# Interface edits in a nanobody directed at a fungal phosphotransferase-domain protein

## The starting design

The starting design is a 125-residue nanobody (VHH) modelled against an aminoglycoside phosphotransferase domain-containing protein from Aspergillaceae. All structures and changes in binding described here are computed, not measured.

Target sequence: MEPMISPVSDPHSRDLEGDFPLDGRNLDSVTDEALAGFLESAPVLHKLGATKVVRLSRHLVMKGGGSVLPCEAETLNFVASKTGIRAPRVHRAFQVEDETQYFGTKGYIVMDFIAG

Starting nanobody: QVQLVESGGGLVQAGGSLRLSCAASGRTSSIKTMGWFRQAPGKEREFVAAINLISGDTYYADSVKGRFTISRDNAKNTVYLQMNSLKPEDTAVYYCAATARRDSPGSIKIVDLYWGQGTQVTVSS

The two are predicted to dock like this:
Amino acid sequence: MEPMISPVSDPHSRDLEGDFPLDGRNLDSVTDEALAGFLESAPVLHKLGATKVVRLSRHLVMKGGGSVLPCEAETLNFVASKTGIRAPRVHRAFQVEDETQYFGTKGYIVMDFIAG
Amino acid sequence: QVQLVESGGGLVQAGGSLRLSCAASGRTSSIKTMGWFRQAPGKEREFVAAINLISGDTYYADSVKGRFTISRDNAKNTVYLQMNSLKPEDTAVYYCAATARRDSPGSIKIVDLYWGQGTQVTVSS
């Protein structure tokens, strides 16, 4: 019996050149609409309850979901600026109206991928 | 922009009731959803309740369902949180939150999220 084919490679196992949607692209050239779409199509790193983390490139991840709020982005940037602790920098954050979500919004945060 | 002002917090005995209010001002016609989050000392901010101002649909965290009721007065741009059967574990700072649609040129509906300053609720045993 053929094993069930996984639709998503394991992005933790290696840094795969050419496998990420933003390889060869500057984040500044990518619209919020395109980023929102990548939550559904980019390689999944984690699912955390109602939250997904996807790899956008070798250097970037995006966290998205109905529980993702702008205060999380502000906290990450504060930690990076004040403590000397290595923390992912936030490059982009936005919210989209989504009436299927309990608070009517789905949040997106683009930040550094920090390899272990 | 949108400003949110909470009121109605205070000290109450377990089993008691309290009503929080959140008044919105500024570009209030852009607001789609309003609600309440809370944050107890040493814990992450957590969702409590929300109301969609267009549809009237309401949502509640499991921990408060059946005890708390969110309601609205659209003429006053105000939402209320009626908190009944209060327990010591309901002790927290309660934050009003609102989502407001940004005028954006794309097809995607970008929203901004606004917060009030918070109001303390303390439930004593």

Numbering is sequential along each chain and follows no antibody scheme. The binder surrounds Phe103, in a target loop, with Thr33, Phe37, Ala50, Ala97, Thr99 and Leu113. Its Phe47 and Tyr59 meet the neighbouring target Tyr102, while Phe37, Leu113 and Trp115 cover target Leu69.

CDR3 runs along a target strand, with binder Lys109 and Val111 forming backbone hydrogen bonds to Glu97 and Gln95, respectively. The same loop reaches the target's helical Asp32 and Glu33. Each variant is compared with the reference, the best design up to that point, which is initially the starting design.

## p.Arg101His

With p.Arg101His in CDR3, predicted affinity is lower, and the reference stands. Arginine forms a salt bridge with target Glu97, whereas histidine makes no lasting contact. Shorter and mostly uncharged, histidine probably cannot replace that ion pair.

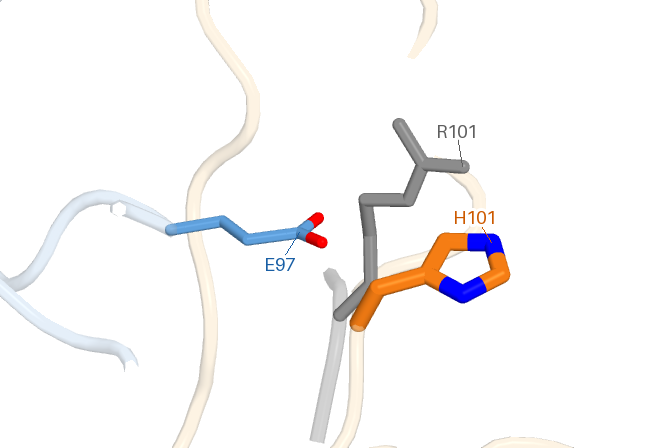
The p.Arg101His edit beside target Glu97, with the old side chain gray, the new one orange and the target blue. Only one of the repeated predictions is pictured each time, with dashes for its possible hydrogen bonds; only those that persist from model to model count as bonds in the text.

## p.Lys32Val, p.Thr33Ser and p.Val111Ile

Combining p.Lys32Val and p.Thr33Ser in CDR1 with p.Val111Ile in CDR3 gives a large predicted loss, and none is kept. In the reference, Lys32 grazes target Glu97, Thr33 rests against target Phe103, and Val111 lies along the target strand from Gln95 to Glu97. The variant cannot be placed reliably on the target, so its contacts are unknown and no single edit can be blamed.

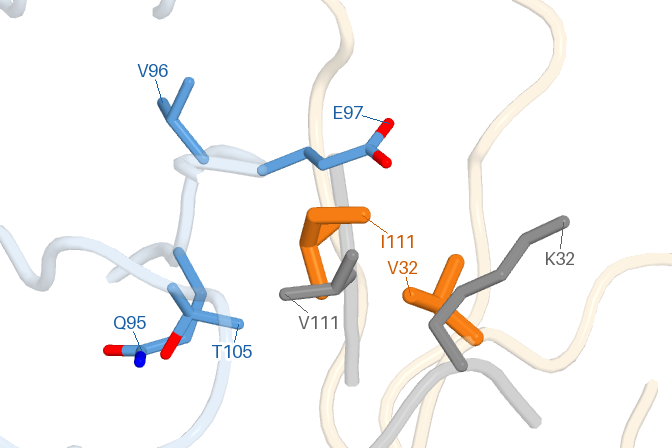
The p.Val111Ile and p.Lys32Val edits with target Gln95, Val96, Glu97 and Thr105.

## p.Leu113Ile

The CDR3 edit p.Leu113Ile is predicted to stabilize the complex and enters the reference. Both side chains touch target Pro70 and Phe103, but isoleucine exchanges contact with target Leu69 for contact with Gln95. Since size and hydrophobicity hardly change, branching closer to the backbone seems to fit this spot better.

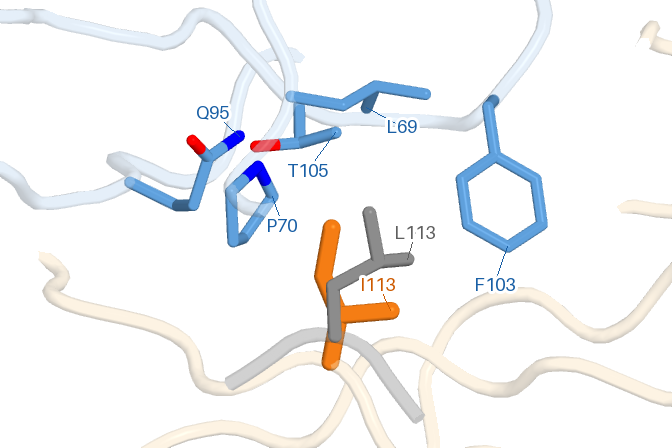
The p.Leu113Ile edit among target Leu69, Pro70, Gln95 and Phe103.

## p.Ile110Tyr

Also in CDR3, p.Ile110Tyr brings a predicted gain and is carried forward. Isoleucine only skims target Asp32 and the adjacent strand. Tyrosine lies against target Asp32 and Phe94 and hydrogen-bonds to the aspartate, suggesting that a ring with a polar tip suits this partly aromatic, partly acidic patch. Elsewhere, binder Ile108 gains contact with target Asp32 and binder Trp115 with target Leu69, while binder Lys109 sits less closely against target Glu97.

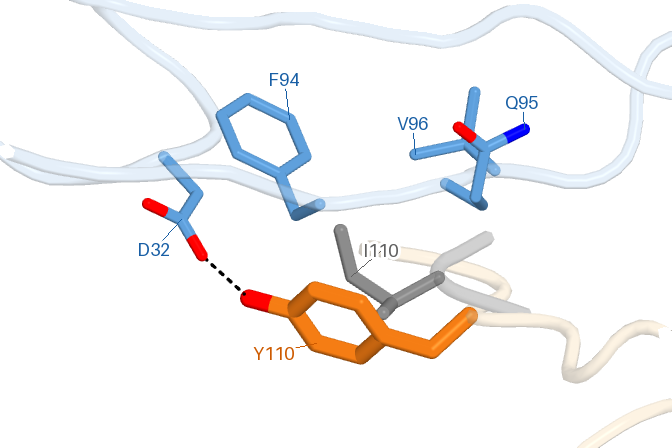
The p.Ile110Tyr edit with target Asp32, Phe94, Gln95 and Val96.

## p.Ser107Pro

Predicted affinity is about the same after p.Ser107Pro in CDR3, so the reference keeps serine. Its hydrogen bond to target Glu33 gives way to simple contact from the proline ring, and binder Ile108 loses touch with target Asp32. The hydrogen bond appears to be dispensable, or the new contact offsets its loss.

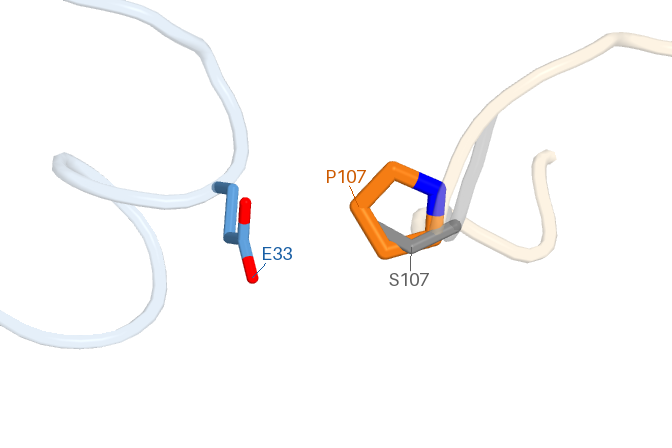
The p.Ser107Pro edit next to target Glu33.

## p.Thr99Ala, p.Ile108Pro and p.Tyr110Arg

Together, the CDR3 edits p.Thr99Ala, p.Ile108Pro and p.Tyr110Arg are predicted to destabilize the complex strongly and are discarded. Ala99 touches target Phe103, which threonine only brushes in the current reference. Arg110 forms a salt bridge with target Asp32, stays against Phe94 and hydrogen-bonds to the backbone of Gln95.

Pro108, however, gives up isoleucine's contacts with target Asp32, Glu33 and Val96. That loss, or proline's restriction of the loop, may outweigh the new polar contacts, although the edits are not tested separately.

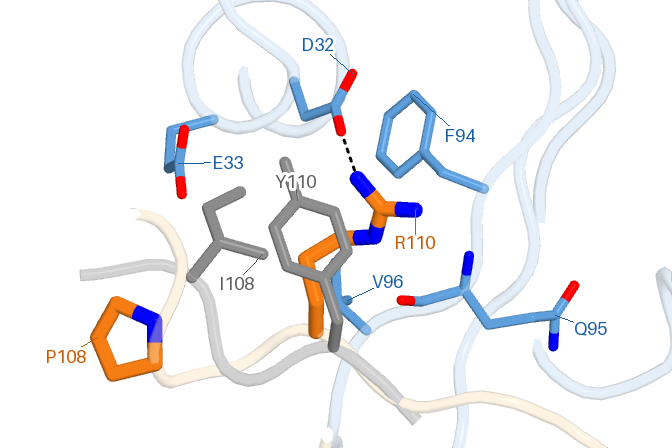
The p.Tyr110Arg and p.Ile108Pro edits with target Asp32, Glu33, Phe94, Gln95 and Val96.

## p.Lys32Arg, p.Thr99Val and p.Gly106Ser

With p.Lys32Arg in CDR1 and p.Thr99Val and p.Gly106Ser in CDR3, predicted affinity is higher, and all three join the reference. Where lysine scarcely reaches target Glu97, Arg32 lies against it and forms salt bridges with Glu97 and Glu99. Val99 replaces threonine's hydroxyl with a methyl group and turns glancing contact with target Phe103 and Thr105 into close packing.

Binder Arg101 also settles against target Glu97, and binder Ile113 against target Phe103. Neither glycine nor serine at binder position 106 engages the target consistently. Better charge pairing and nonpolar fit are plausible explanations, but their shares cannot be separated.

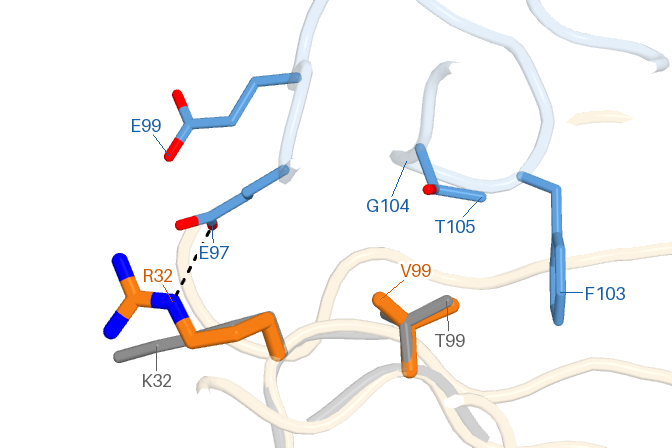
The p.Thr99Val and p.Lys32Arg edits with target Glu97, Glu99, Phe103 and Thr105.

## p.Arg32Ile, p.Val99Ala and p.Tyr110Lys

The set p.Arg32Ile, p.Val99Ala and p.Tyr110Lys is predicted to be harmful and is not retained. Ile32 still touches target Glu97 but cannot form the salt bridges to Glu97 and Glu99. Ala99 keeps target Phe103 and loses Thr105, while Lys110 gains a salt bridge to target Asp32 and loses Phe94. The new ion pair, and a new hydrogen bond from binder Thr33 to the backbone of target Phe103, apparently do not make up for these losses.

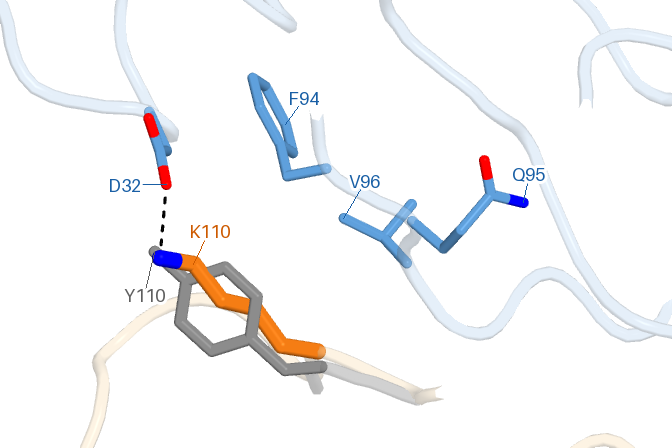
The p.Tyr110Lys edit with target Asp32, Phe94, Gln95 and Val96.

## p.Tyr59Asp

In CDR2, p.Tyr59Asp is predicted to be harmless but offers no clear gain, leaving the reference unchanged. Aspartate touches target Tyr102 as tyrosine does, and binder Phe47 gains contact with target Phe103. An aromatic ring therefore seems unnecessary at this position.

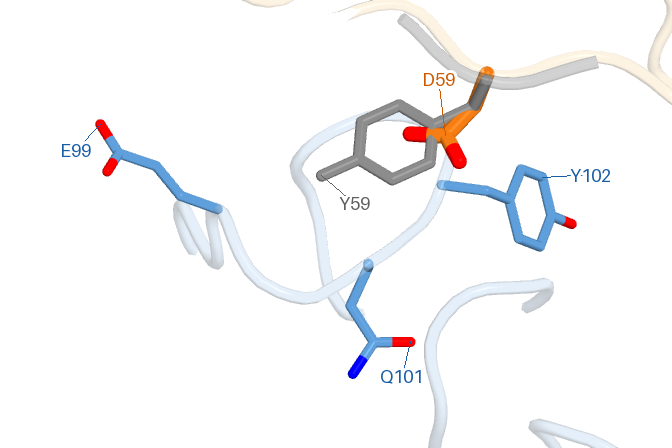
The p.Tyr59Asp edit near target Glu99, Gln101 and Tyr102.

## p.Gly35Arg, p.Val99Thr and p.Ile113Leu

Adding p.Gly35Arg in CDR1 to the reversions p.Val99Thr and p.Ile113Leu makes predicted affinity much lower, and the variant is dropped. Gly35 sits at the edge of target Phe103, whereas arginine hydrogen-bonds to target Thr105. Thr99 retains only target Thr105, and Leu113 trades target Pro70, Gln95 and Phe103 for Leu69.

Binder Thr33 and Phe37 also lose target Phe103, while binder Phe47 shifts to it from Tyr102. The bulky arginine may crowd the pocket around that ring, but the reversions could contribute too.

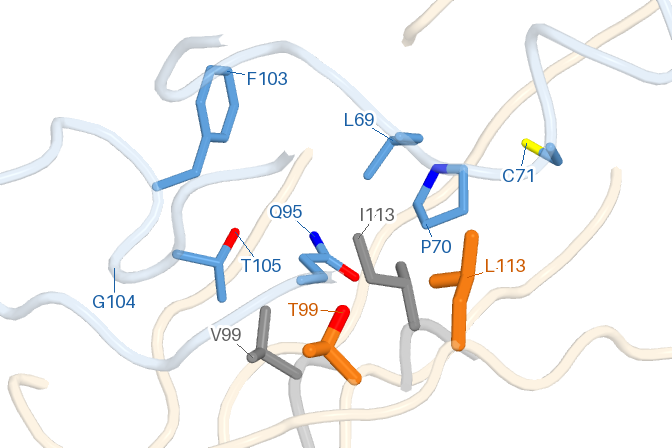
The p.Ile113Leu and p.Val99Thr edits with target Leu69, Pro70, Gln95, Phe103 and Thr105.

## p.Arg32Asn, p.Thr33Val and p.Ala97Tyr

The variant carrying p.Arg32Asn and p.Thr33Val in CDR1 and p.Ala97Tyr in CDR3 shows a large predicted loss and is set aside. In the reference, Arg32 pairs with target Glu97 and Glu99, while Thr33 and Ala97 flank target Phe103. No dependable arrangement of the new complex emerges, so lost charge pairing and an overfilled pocket remain only possible causes.

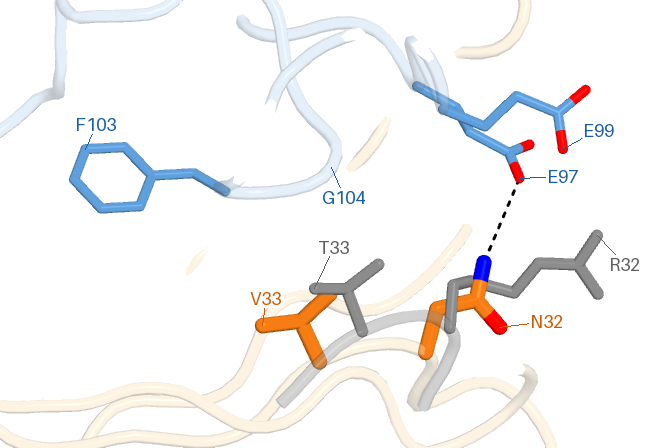
The p.Arg32Asn and p.Thr33Val edits with target Glu97, Glu99, Phe103 and Gly104.

## p.Lys109Arg

The CDR3 edit p.Lys109Arg leaves predicted affinity essentially unchanged and is not adopted. Arginine preserves the backbone hydrogen bond with target Glu97, lies against that residue and adds salt bridges to Glu97 and Glu99. These extra contacts do not explain the flat result, though binder Arg32 already engages the same glutamates and may leave little to gain.

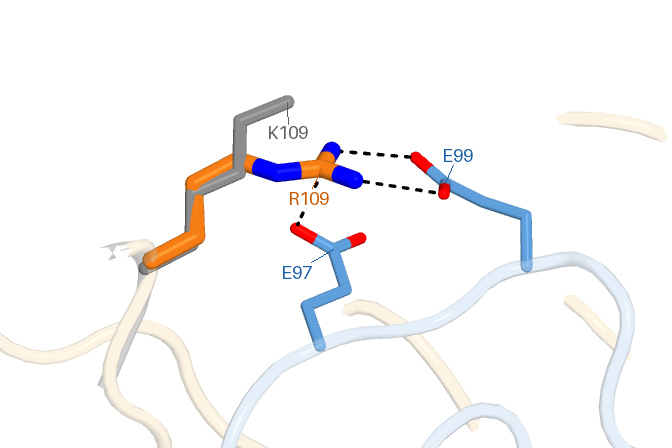
The p.Lys109Arg edit beside target Glu97 and Glu99.

## p.Lys109Asn

At the same position, p.Lys109Asn is predicted to be neutral, and lysine stays. The backbone hydrogen bond with target Glu97 persists, although binder Arg101 rests less closely on that glutamate. The similar results for lysine, arginine and asparagine suggest that this position contributes mainly through its backbone.

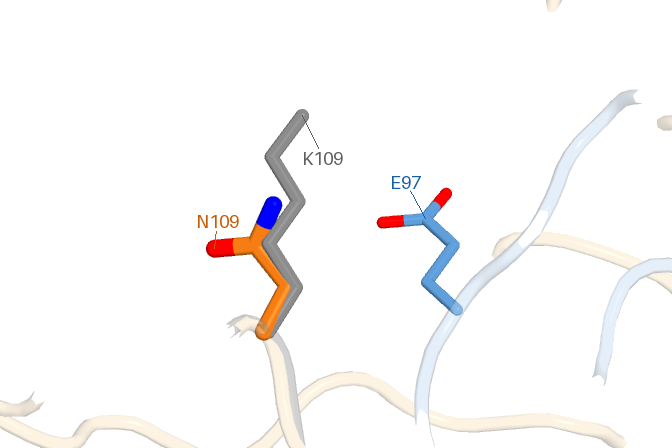
The p.Lys109Asn edit beside target Glu97.

## p.Tyr59Phe, p.Ser107Asn and p.Ile108Phe

Joining p.Tyr59Phe in CDR2 with p.Ser107Asn and p.Ile108Phe in CDR3 yields no clear predicted gain or loss, so the reference holds. Phe59 maintains contact with target Tyr102, and Asn107 loses serine's faint contact with target Glu33. Phe108 keeps target Asp32 and Glu33 and extends to Phe94 and Val96. The broader contact either adds little or is offset by the accompanying edits.

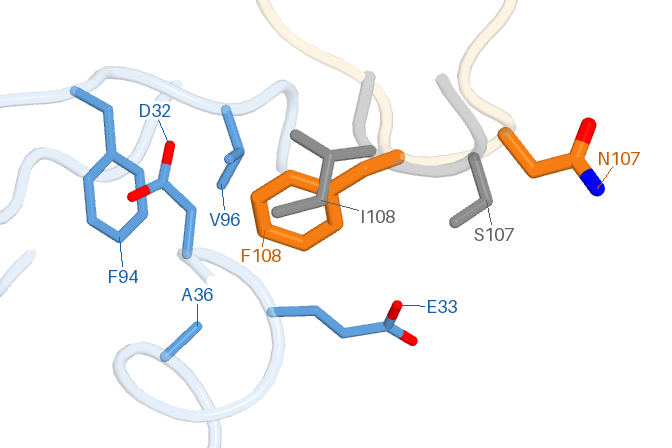
The p.Ile108Phe and p.Ser107Asn edits with target Asp32, Glu33, Ala36, Phe94 and Val96.

## p.Asn52Gly

Removing a CDR2 side chain through p.Asn52Gly has little predicted effect, and the edit is not kept. Asparagine only grazes target Glu99, and glycine has no persistent contact, consistent with a peripheral position.

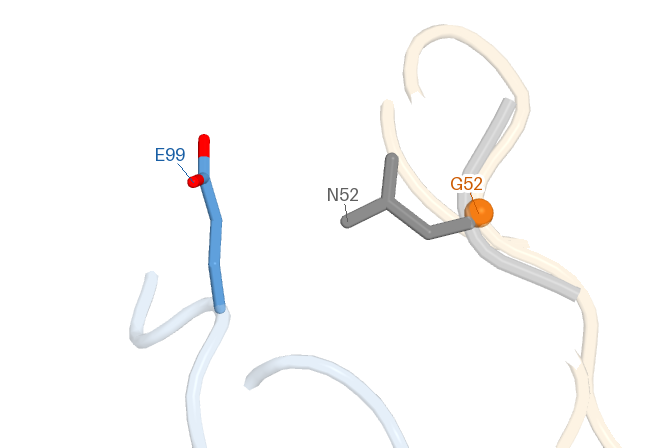
The p.Asn52Gly edit near target Glu99.

## p.Val111Thr

In CDR3, p.Val111Thr is predicted neither to stabilize nor to destabilize the complex appreciably, and valine remains. The similarly shaped threonine keeps the backbone hydrogen bond with target Gln95 and the contact with Glu97. It loses packing against target Gln95 and Val96 but adds a hydrogen bond to Thr105. Packing also loosens between binder Arg101 and target Glu97, and between binder Ile113 and target Gln95. The new hydrogen bond may roughly balance these losses.

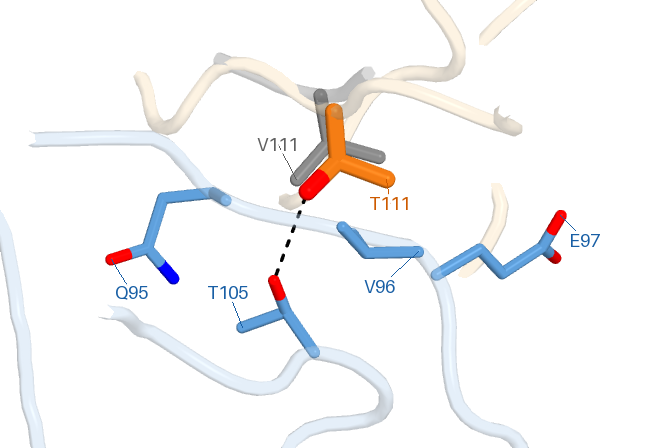
The p.Val111Thr edit with target Gln95, Val96, Glu97 and Thr105.

## The final design

The best design overall carries p.Lys32Arg, p.Thr99Val, p.Gly106Ser, p.Ile110Tyr and p.Leu113Ile. Its predicted affinity is much higher than that of the starting design, and its interface is modelled with confidence.

Final nanobody: QVQLVESGGGLVQAGGSLRLSCAASGRTSSIRTMGWFRQAPGKEREFVAAINLISGDTYYADSVKGRFTISRDNAKNTVYLQMNSLKPEDTAVYYCAAVARRDSPSSIKYVDIYWGQGTQVTVSS

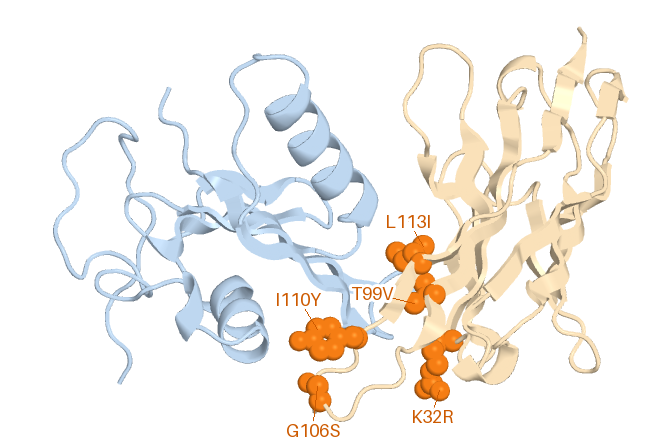
The whole final complex, with the target pale blue, the binder pale orange and side chains that differ from the start as orange spheres.

## What the predictions favor

The predictions favor a close-fitting, largely nonpolar pocket around target Phe103, built from binder Thr33, Phe37, Ala50, Ala97, Val99 and Ile113. Isoleucine is preferred to leucine at 113 in a direct comparison, whereas support for valine at 99 comes only from combined edits. The binder's framework aromatics cover the nearby target Leu69 and Tyr102.

Facing target Glu97 and Glu99, the favored binder has arginines at 32 and 101, with only the latter tested alone. Tyrosine at binder position 110 suits target Asp32 and Phe94, and binder positions 109 and 111 supply backbone pairing with the target strand. The substitutions tried at binder positions 52, 59, 107 and 109 are predicted to be tolerated, as is threonine at 111, and added salt bridges at 109 bring no clear benefit.

The predictions argue against histidine at binder position 101. They also disfavor combinations that put bulky residues at 35 or 97, remove the positive charge at 32, or place proline at 108, although none of these changes is assessed on its own.